User: The target is cystatin-B from Cyprinoidei, with this sequence: MPGGFTSVRPVTPEVTNICLKVKSDIEEKAGTNFEVYTPLSFASQVVQGTNYRVKVNVGGDACVHAMIFEALPVYGGKLTVTRVQYPKSLCDPLIRF

The starting minibinder is: SDEEKEEFLRRMRKIVKKYGATLENTKVEEEEDDDGEFLLLTADVVKIINGKKRVHRVYFPLYDDPELDDEDNELKLKIMLGN

Folding the sequences together gives this model.
């Protein structure tokens, strides 16, 4: 159903690749570079493209939560990191921000 | 509330107008996902260029922070319209 976020699920190869493509953008908004960067889980929302809300482990118990917008191919298909929450922990639920 | 829906639609019409477009076939409904309840504006963004009508189907959610949500919705609109 367009407009709503899905439940949180483990990352897929496709979502992992998206997370890897925007790593430097996430690091910029977080204010640090991550030596460990392991995407864990996501929820997605269909709008005029797709919003991905992702949890990425950055070492030990530390995580970053990020919102990534992927435009439809007809609109250029660009990936934009719109929000970052850092630091977060593994236990912090991946909820709306 | 109906007042909340009308205000959201009014704000989105202003935002869309900034980019030379209008909203048509609008519907604002209360929806629910795993994060809770939210409002969803479903509409057509219409822009006329050289007498030719261009139509884009859009979905604009409104959550708990209207200022932030309007910014997110505006960003997606800008990308869609090529701005």
């Amino acid at each position: 159903m367009p407009g709503g976020f899905t439940s949180v699920r483990p990352v897929t190869p496709e979502v992992t690749n998206i997370c890897l493509k925007v790593k430097s953008d996430i690091e910029e908004k977080a204010g640090t570079n991550f030596e460990v960067y392991t995407p864990l889980s996501f929820a997605s929302q269909v709008v005029q493209g797709t919003n991905y809300r992702v949890k990425v482990n950055v070492g030990g118990d530390a995580c970053v939560h990020a919102m990534i917008f992927e435009a439809l191919p007809v609109y250029g298909g660009k990936l934009t990191v719109t929000r970052v929450q850092y630091p977060k922990s593994l236990c912090d639920p991946l909820i709306r921000f | 509330s109906d007042e909340e829906k009308e205000e959201f639609l009014r704000r989105m019409r202003k935002i869309v107008k900034k980019y030379g477009a209008t909203l048509e076939n609008t519907k604002v409904e209360e929806e629910e996902d795993d994060d809770g309840e939210f409002l969803l504006l479903t509409a057509d963004v219409v822009k006329i260029i050289n007498g030719k009508k261009r139509v884009h189907r859009v979905y604009f959610p409104l959550y708990d922070d209207p200022e932030l949500d309007d910014e997110d919705n505006e960003l997606k609109l800008k990308i869609m319209l090529g701005n």

Reply: The structures and binding outcomes that follow are computational estimates, and none has been measured.

User: What happens if the binder's Pro66 goes to Gln and Ile79 to Ala?

Reply: The pair is predicted to destabilize the complex. Both sit in the binder's second helix. Pro66 has no steady contact, and Gln only grazes the target's Arg96, while Ala79 still rests against the target's Phe69, as Ile did. Contacts shift elsewhere, including a lost hydrogen bond from binder Asp34 to the backbone of target Ser7, but neither mutation can be singled out. The starting design stays.

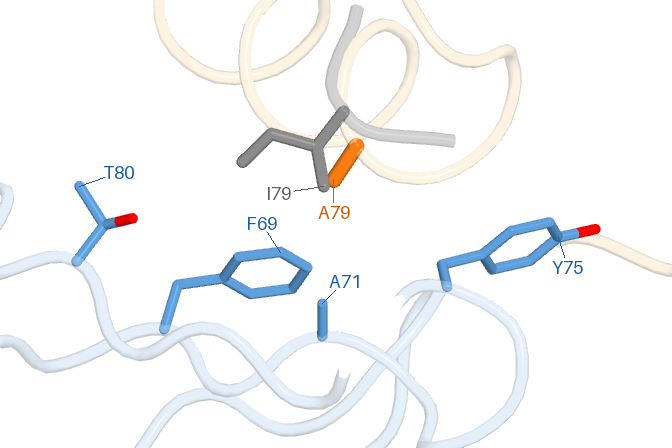
Ile79 to Ala near target Phe69, Ala71, Tyr75 and Thr80, with the old side chain gray, the new one orange and target residues blue. In every panel, a dashed line is a polar contact in that particular model; the description keeps to bonds found in a majority of the models.

User: How about Pro61 to Leu with Leu68 to Tyr?

Reply: This design is predicted to destabilize the complex greatly, and no reliable binding arrangement emerges. Pro61, in the fourth strand, lies at the edge of the target's Gly3, Gln45 and Val47. Leu68, in the second helix, leans on target Arg83 and hydrogen-bonds to it through the backbone. The larger replacements may crowd these spots.

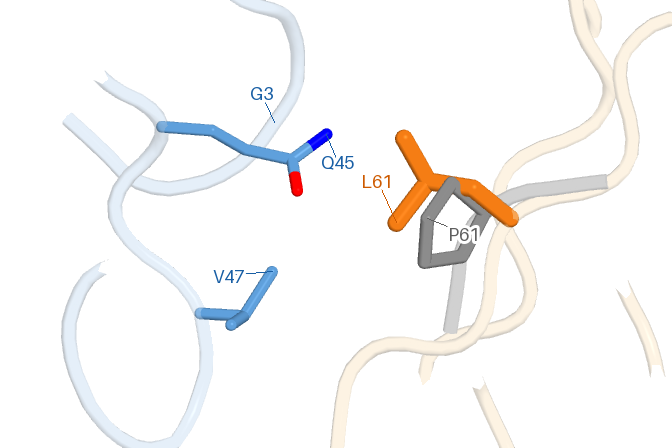
Pro61 to Leu beside target Gly3, Gln45 and Val47.

User: And Leu40 to Lys with Pro61 to Ala?

Reply: Strong destabilization is predicted, again with no dependable placement of the binder. Leu40, in the third strand, covers the target's Gly3, where a charged lysine would probably find little to pair with. Ala61 also gives up proline's backbone restraint, so either could be responsible.

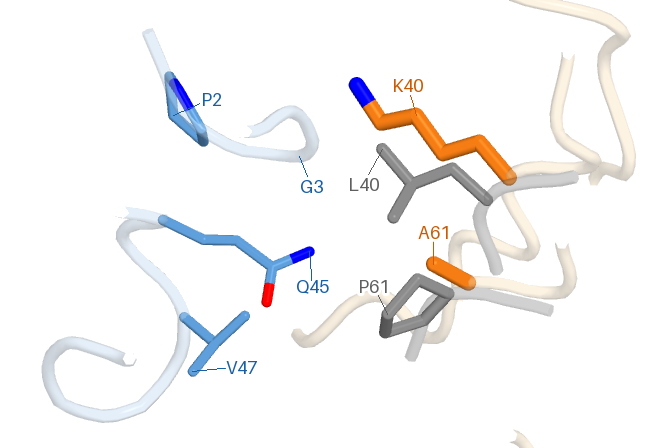
Leu40 to Lys and Pro61 to Ala near target Pro2, Gly3, Gln45 and Val47.

User: What do Tyr63 to Asp and Met80 to Asn do?

Reply: They are predicted to destabilize the complex severely, leaving its geometry uncertain. Tyr63, on a loop, hydrogen-bonds to the target's Gln45 and lies against its Arg96. Met80, in the second helix, nestles against target Gln48 and Tyr75. Short polar side chains probably cannot cover the same surfaces.

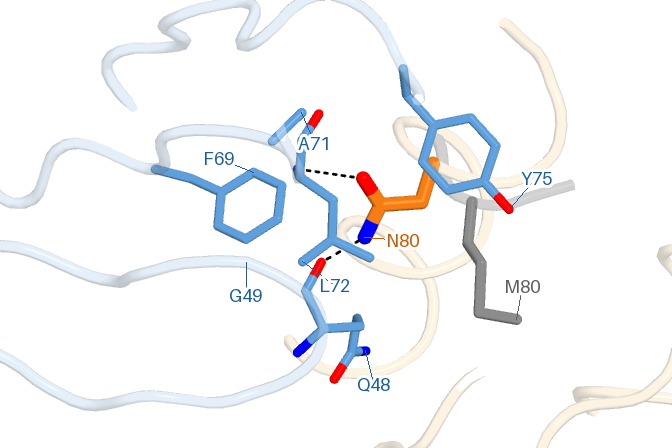
Met80 to Asn among target Gln48, Phe69, Ala71 and Tyr75.

User: What about Tyr59 to Met with Leu68 to Glu?

Reply: The prediction is a less stable complex. In the fourth strand, Met59 keeps tyrosine's contact with the target's Val47 and its backbone hydrogen bond to Gln48, but loses Pro2. Glu68 trades leucine's packing against target Arg83 for a salt bridge. That charge pair may not repay the lost nonpolar contact.

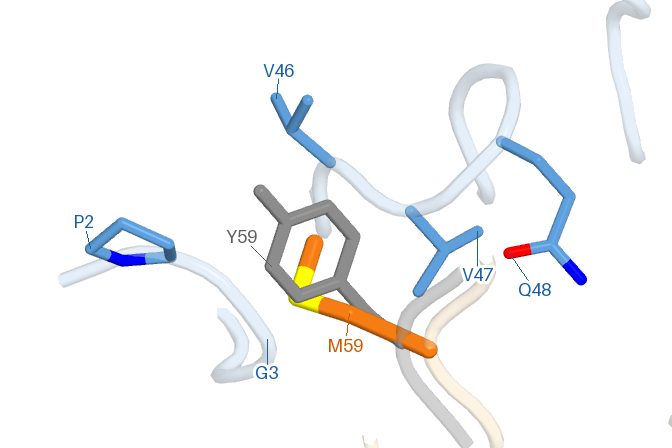
Tyr59 to Met beside target Pro2, Val47 and Gln48.

User: Suppose Phe38 goes to Trp and Leu40 to Asn.

Reply: That is predicted to destabilize the complex heavily, and the binder cannot be placed reliably. These third-strand residues cover the target's Gly3 and Gly4. Glycines expose their backbone to close packing, which a bulkier ring or a short polar amide might spoil.

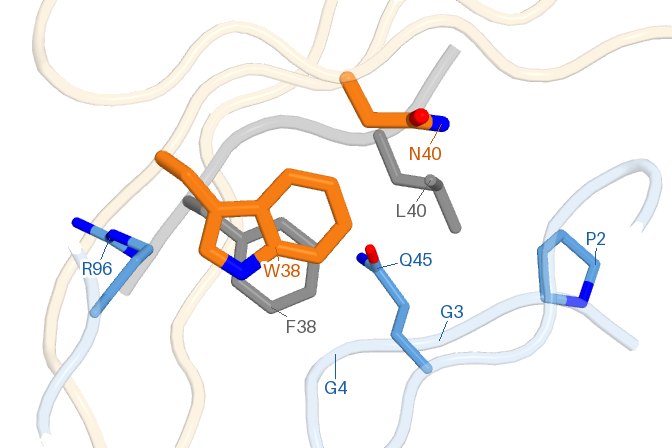
Phe38 to Trp and Leu40 to Asn near target Pro2, Gly3 and Gly4.

User: How does Phe38 to Glu fare with Tyr59 to Ile?

Reply: A large loss of stability is predicted, with no trustworthy bound structure. The design removes the ring over the target's Gly3 and Gly4 along with the ring against its Pro2 and Val47. Losing both plausibly leaves the target's N-terminal segment poorly held.

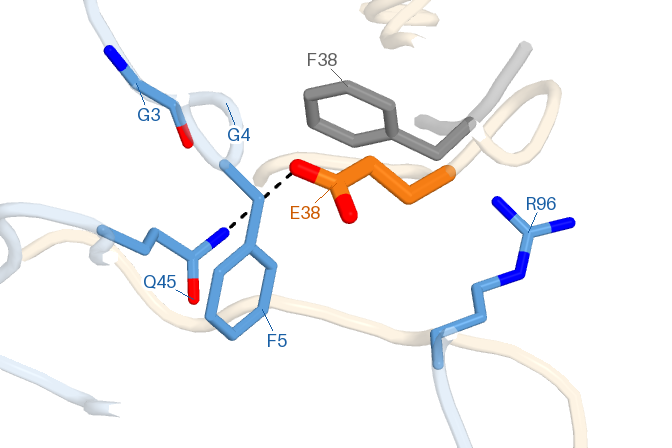
Phe38 to Glu near target Gly3, Gly4 and Phe5.

User: What about Gly36 to Asn with Leu40 to Phe?

Reply: This pair is predicted to stabilize the complex, and it becomes the best design so far. Leu40 reached only the target's Gly3, whereas Phe40 spans Pro2, Gly3 and Val47. Loop residue 36 only skims target Arg96 before and after. The broader nonpolar contact is the likelier explanation, though it is not isolated, and binder Lys76 also gains a hydrogen bond to target Asn51. Both mutations carry forward.

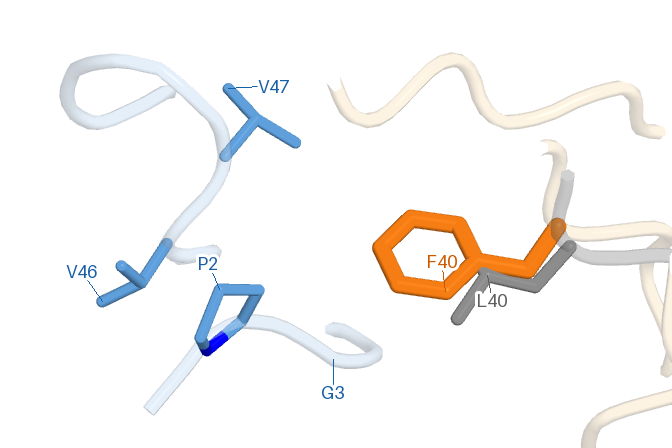
Leu40 to Phe beside target Pro2, Gly3, Val46 and Val47.

User: From there, what do Phe38 to Tyr and Leu68 to Gln do?

Reply: They are predicted to destabilize the complex markedly. Tyr38 keeps the contact with the target's Gly4 and adds a hydrogen bond to its backbone. Gln68 lies against target Arg83 and hydrogen-bonds to it, where leucine makes only slight contact in the best design so far. Binder Phe40 loses target Val47, but the contacts hardly explain so large a drop.

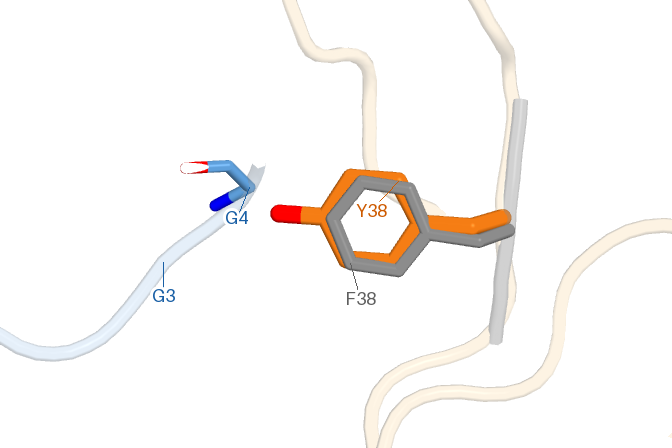
Phe38 to Tyr beside target Gly3 and Gly4.

User: And Arg57 to Thr with Val58 to Ser?

Reply: Here the complex is predicted to be far less stable. Both fourth-strand positions only brush the target's Gln48, before and after. Binder Lys76 loses its hydrogen bond to target Asn51, so the effect may be indirect, perhaps through weaker support of the strand.

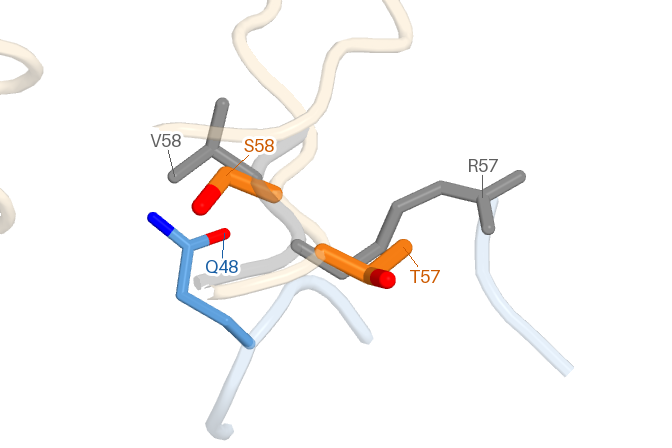
Arg57 to Thr and Val58 to Ser near target Gln48.

User: What happens with Phe38 to Thr and Pro61 to Asn?

Reply: They are predicted to destabilize the complex sharply, and no convincing binding mode appears. Threonine would offer the target's Gly4 less surface than the ring does. Pro61 has little contact with target Gln45 and Val47, so any cost of replacing it may lie in backbone shape.

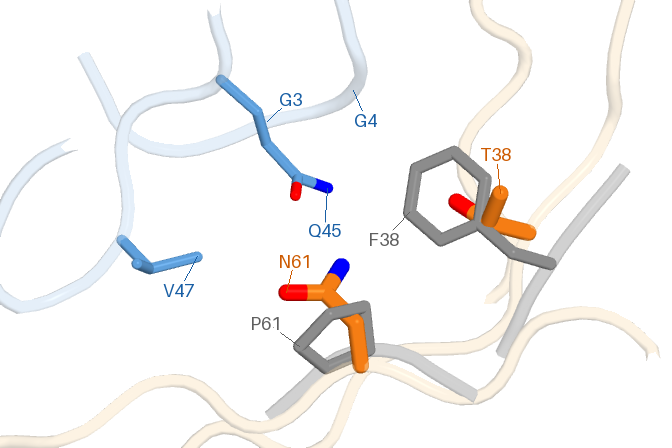
Phe38 to Thr and Pro61 to Asn, laid onto the earlier design's pose, near target Gly3, Gly4, Gln45 and Val47.

User: How about Asp33 to Pro with Leu68 to Ile?

Reply: Major destabilization is predicted, with the binder's position unresolved. Asp33, on a loop, lies along the target's Gly4 and Phe5 and hydrogen-bonds to the Phe5 backbone. Proline lacks both a carboxylate and a backbone NH, so it probably breaks that link. Ile68, near target Arg83, may also suit a helix less well than leucine.

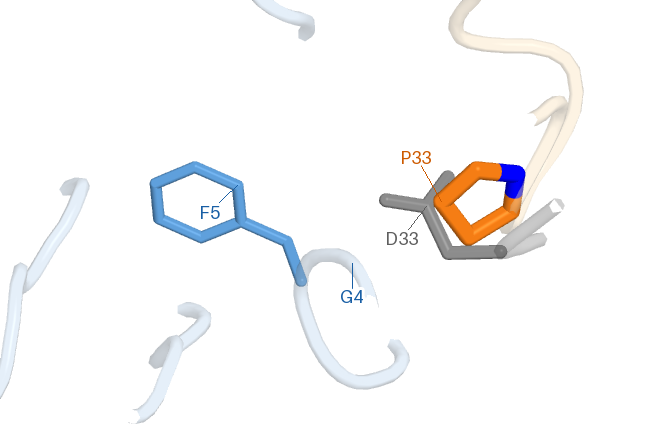
Asp33 to Pro beside target Gly4 and Phe5.

User: What do Asn36 to Ser and Phe40 to Tyr do?

Reply: This design is predicted to destabilize the complex substantially. Ser36, like Asn, scarcely reaches the target's Arg96. Tyr40 keeps target Pro2 and hydrogen-bonds to the Val46 backbone, but gives up Gly3 and Val47. The hydroxyl may pull the ring out of place, consistent with this site preferring a nonpolar side chain.

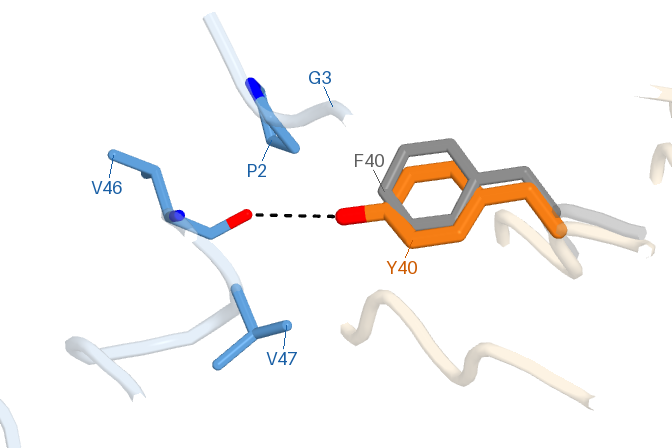
Phe40 to Tyr beside target Pro2, Gly3, Val46 and Val47.

User: And Lys76 to Phe with Met80 to Val?

Reply: Together they are predicted to destabilize the complex. In the second helix, Lys76 lies against the target's Val47 and Phe69 and hydrogen-bonds to its Asn51. Phe76 touches Asn51 and Phe69 but cannot make that bond. Val80 keeps methionine's contact with target Tyr75 and adds Gln48, so the missing hydrogen bond is a plausible cause.

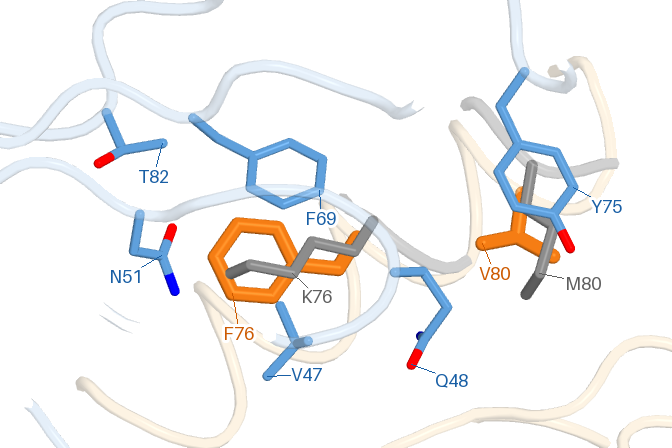
Lys76 to Phe and Met80 to Val among target Val47, Gln48, Asn51, Phe69 and Tyr75.

User: What about Lys76 to Gln with Ile79 to Ala?

Reply: These are predicted to stabilize the complex, and both carry forward in the new best design so far. Gln76 lets go of the target's Val47 but stays against Phe69 and hydrogen-bonds to both Gln48 and Asn51. An amide can donate and accept, which probably suits those partners. Ala79 retreats from target Phe69, while binder Phe60 gains contact with target Gln48. Ile79 to Ala also appeared in a design predicted to be less stable, so its own contribution is unclear.

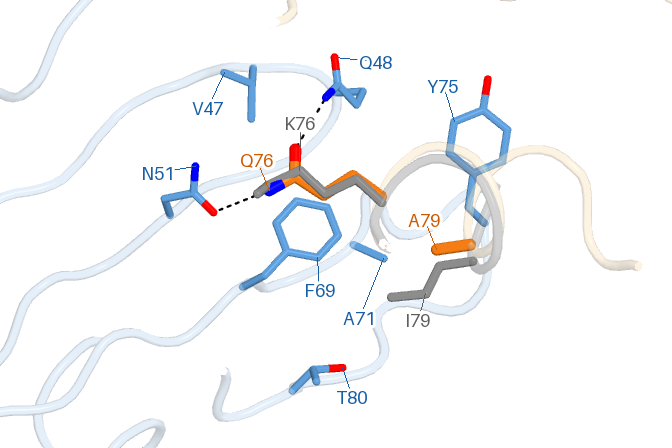
Lys76 to Gln and Ile79 to Ala near target Gln48, Asn51, Phe69 and Tyr75.

User: How do Arg57 to Phe and Tyr59 to Gln fare?

Reply: The complex is predicted to lose much of its stability. Phe57 stays as peripheral to the target's Gln48 as arginine was. Gln59 keeps target Val47 but loses Pro2 and the backbone hydrogen bond to Gln48, and binder Gln76 loses its bond to target Asn51. Tyrosine may help align the strand against this target loop.

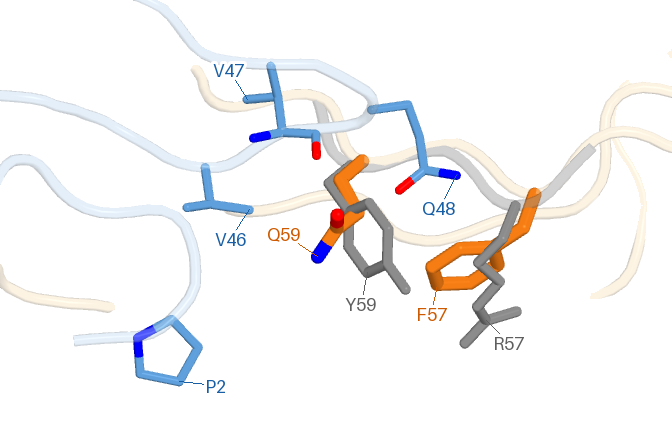
Arg57 to Phe and Tyr59 to Gln near target Pro2, Val47 and Gln48.

User: And Asn36 to Glu with Asp69 to Tyr?

Reply: The pair is predicted to destabilize the complex considerably. Glu36 forms a salt bridge with the target's Arg96, while Tyr69, in the second helix, gives up aspartate's bridge to that residue and only skirts it. Binder Asp35 also loses its salt bridge to target Arg53, and binder Tyr59 its backbone bond to target Gln48. Moving the charge may shift the wider interface.

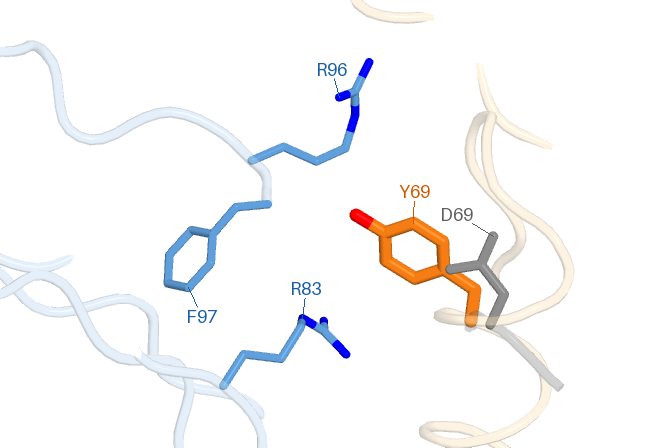
Asp69 to Tyr near target Arg83, Arg96 and Phe97.

User: Which design is best overall?

Reply: The one combining Gly36 to Asn, Leu40 to Phe, Lys76 to Gln and Ile79 to Ala. It is predicted to form a far more stable complex than the start, with a confidently modelled interface.

Its sequence is: SDEEKEEFLRRMRKIVKKYGATLENTKVEEEEDDDNEFLFLTADVVKIINGKKRVHRVYFPLYDDPELDDEDNELQLKAMLGN

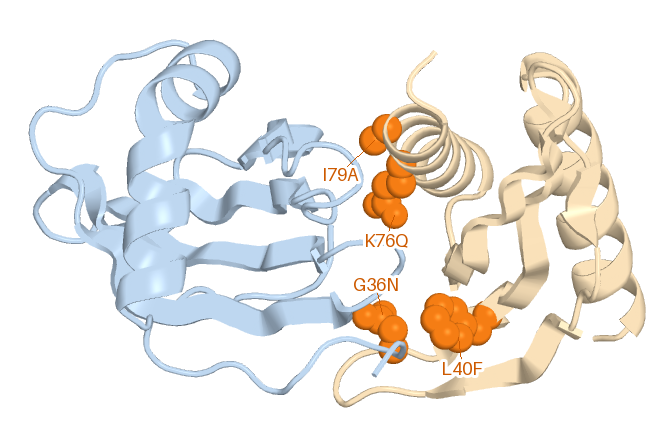
The whole final complex, with the target pale blue, the binder pale orange and side chains that differ from the start as orange spheres.

User: What does this target want from a binder?

Reply: Mutations came in pairs, so individual preferences are inferences. The predictions favor aromatic cover for the target's Pro2, Gly3, Gly4 and Val47, supplied by binder Phe38, Phe40 and Tyr59. They favor an amide at binder position 76, bonding to target Gln48 and Asn51, with Met80 against target Tyr75 and Tyr63 bonding to target Gln45.

Around these, the binder's Asp33 and Asp34 hold the backbone of target Phe5 and Ser7, and its Asp35, Asp69 and Asp72 pair with target Arg53, Arg96 and Arg83, respectively.

The predictions argue against polar or charged groups at binder positions 38 and 40, even an added hydroxyl, and against removing the ring at 59. Pro61, Leu68 and Arg57 also seem best left alone despite their modest contacts. A new hydrogen bond or salt bridge often accompanies a less stable predicted complex, so it is worth pursuing only if the surrounding interface stays intact.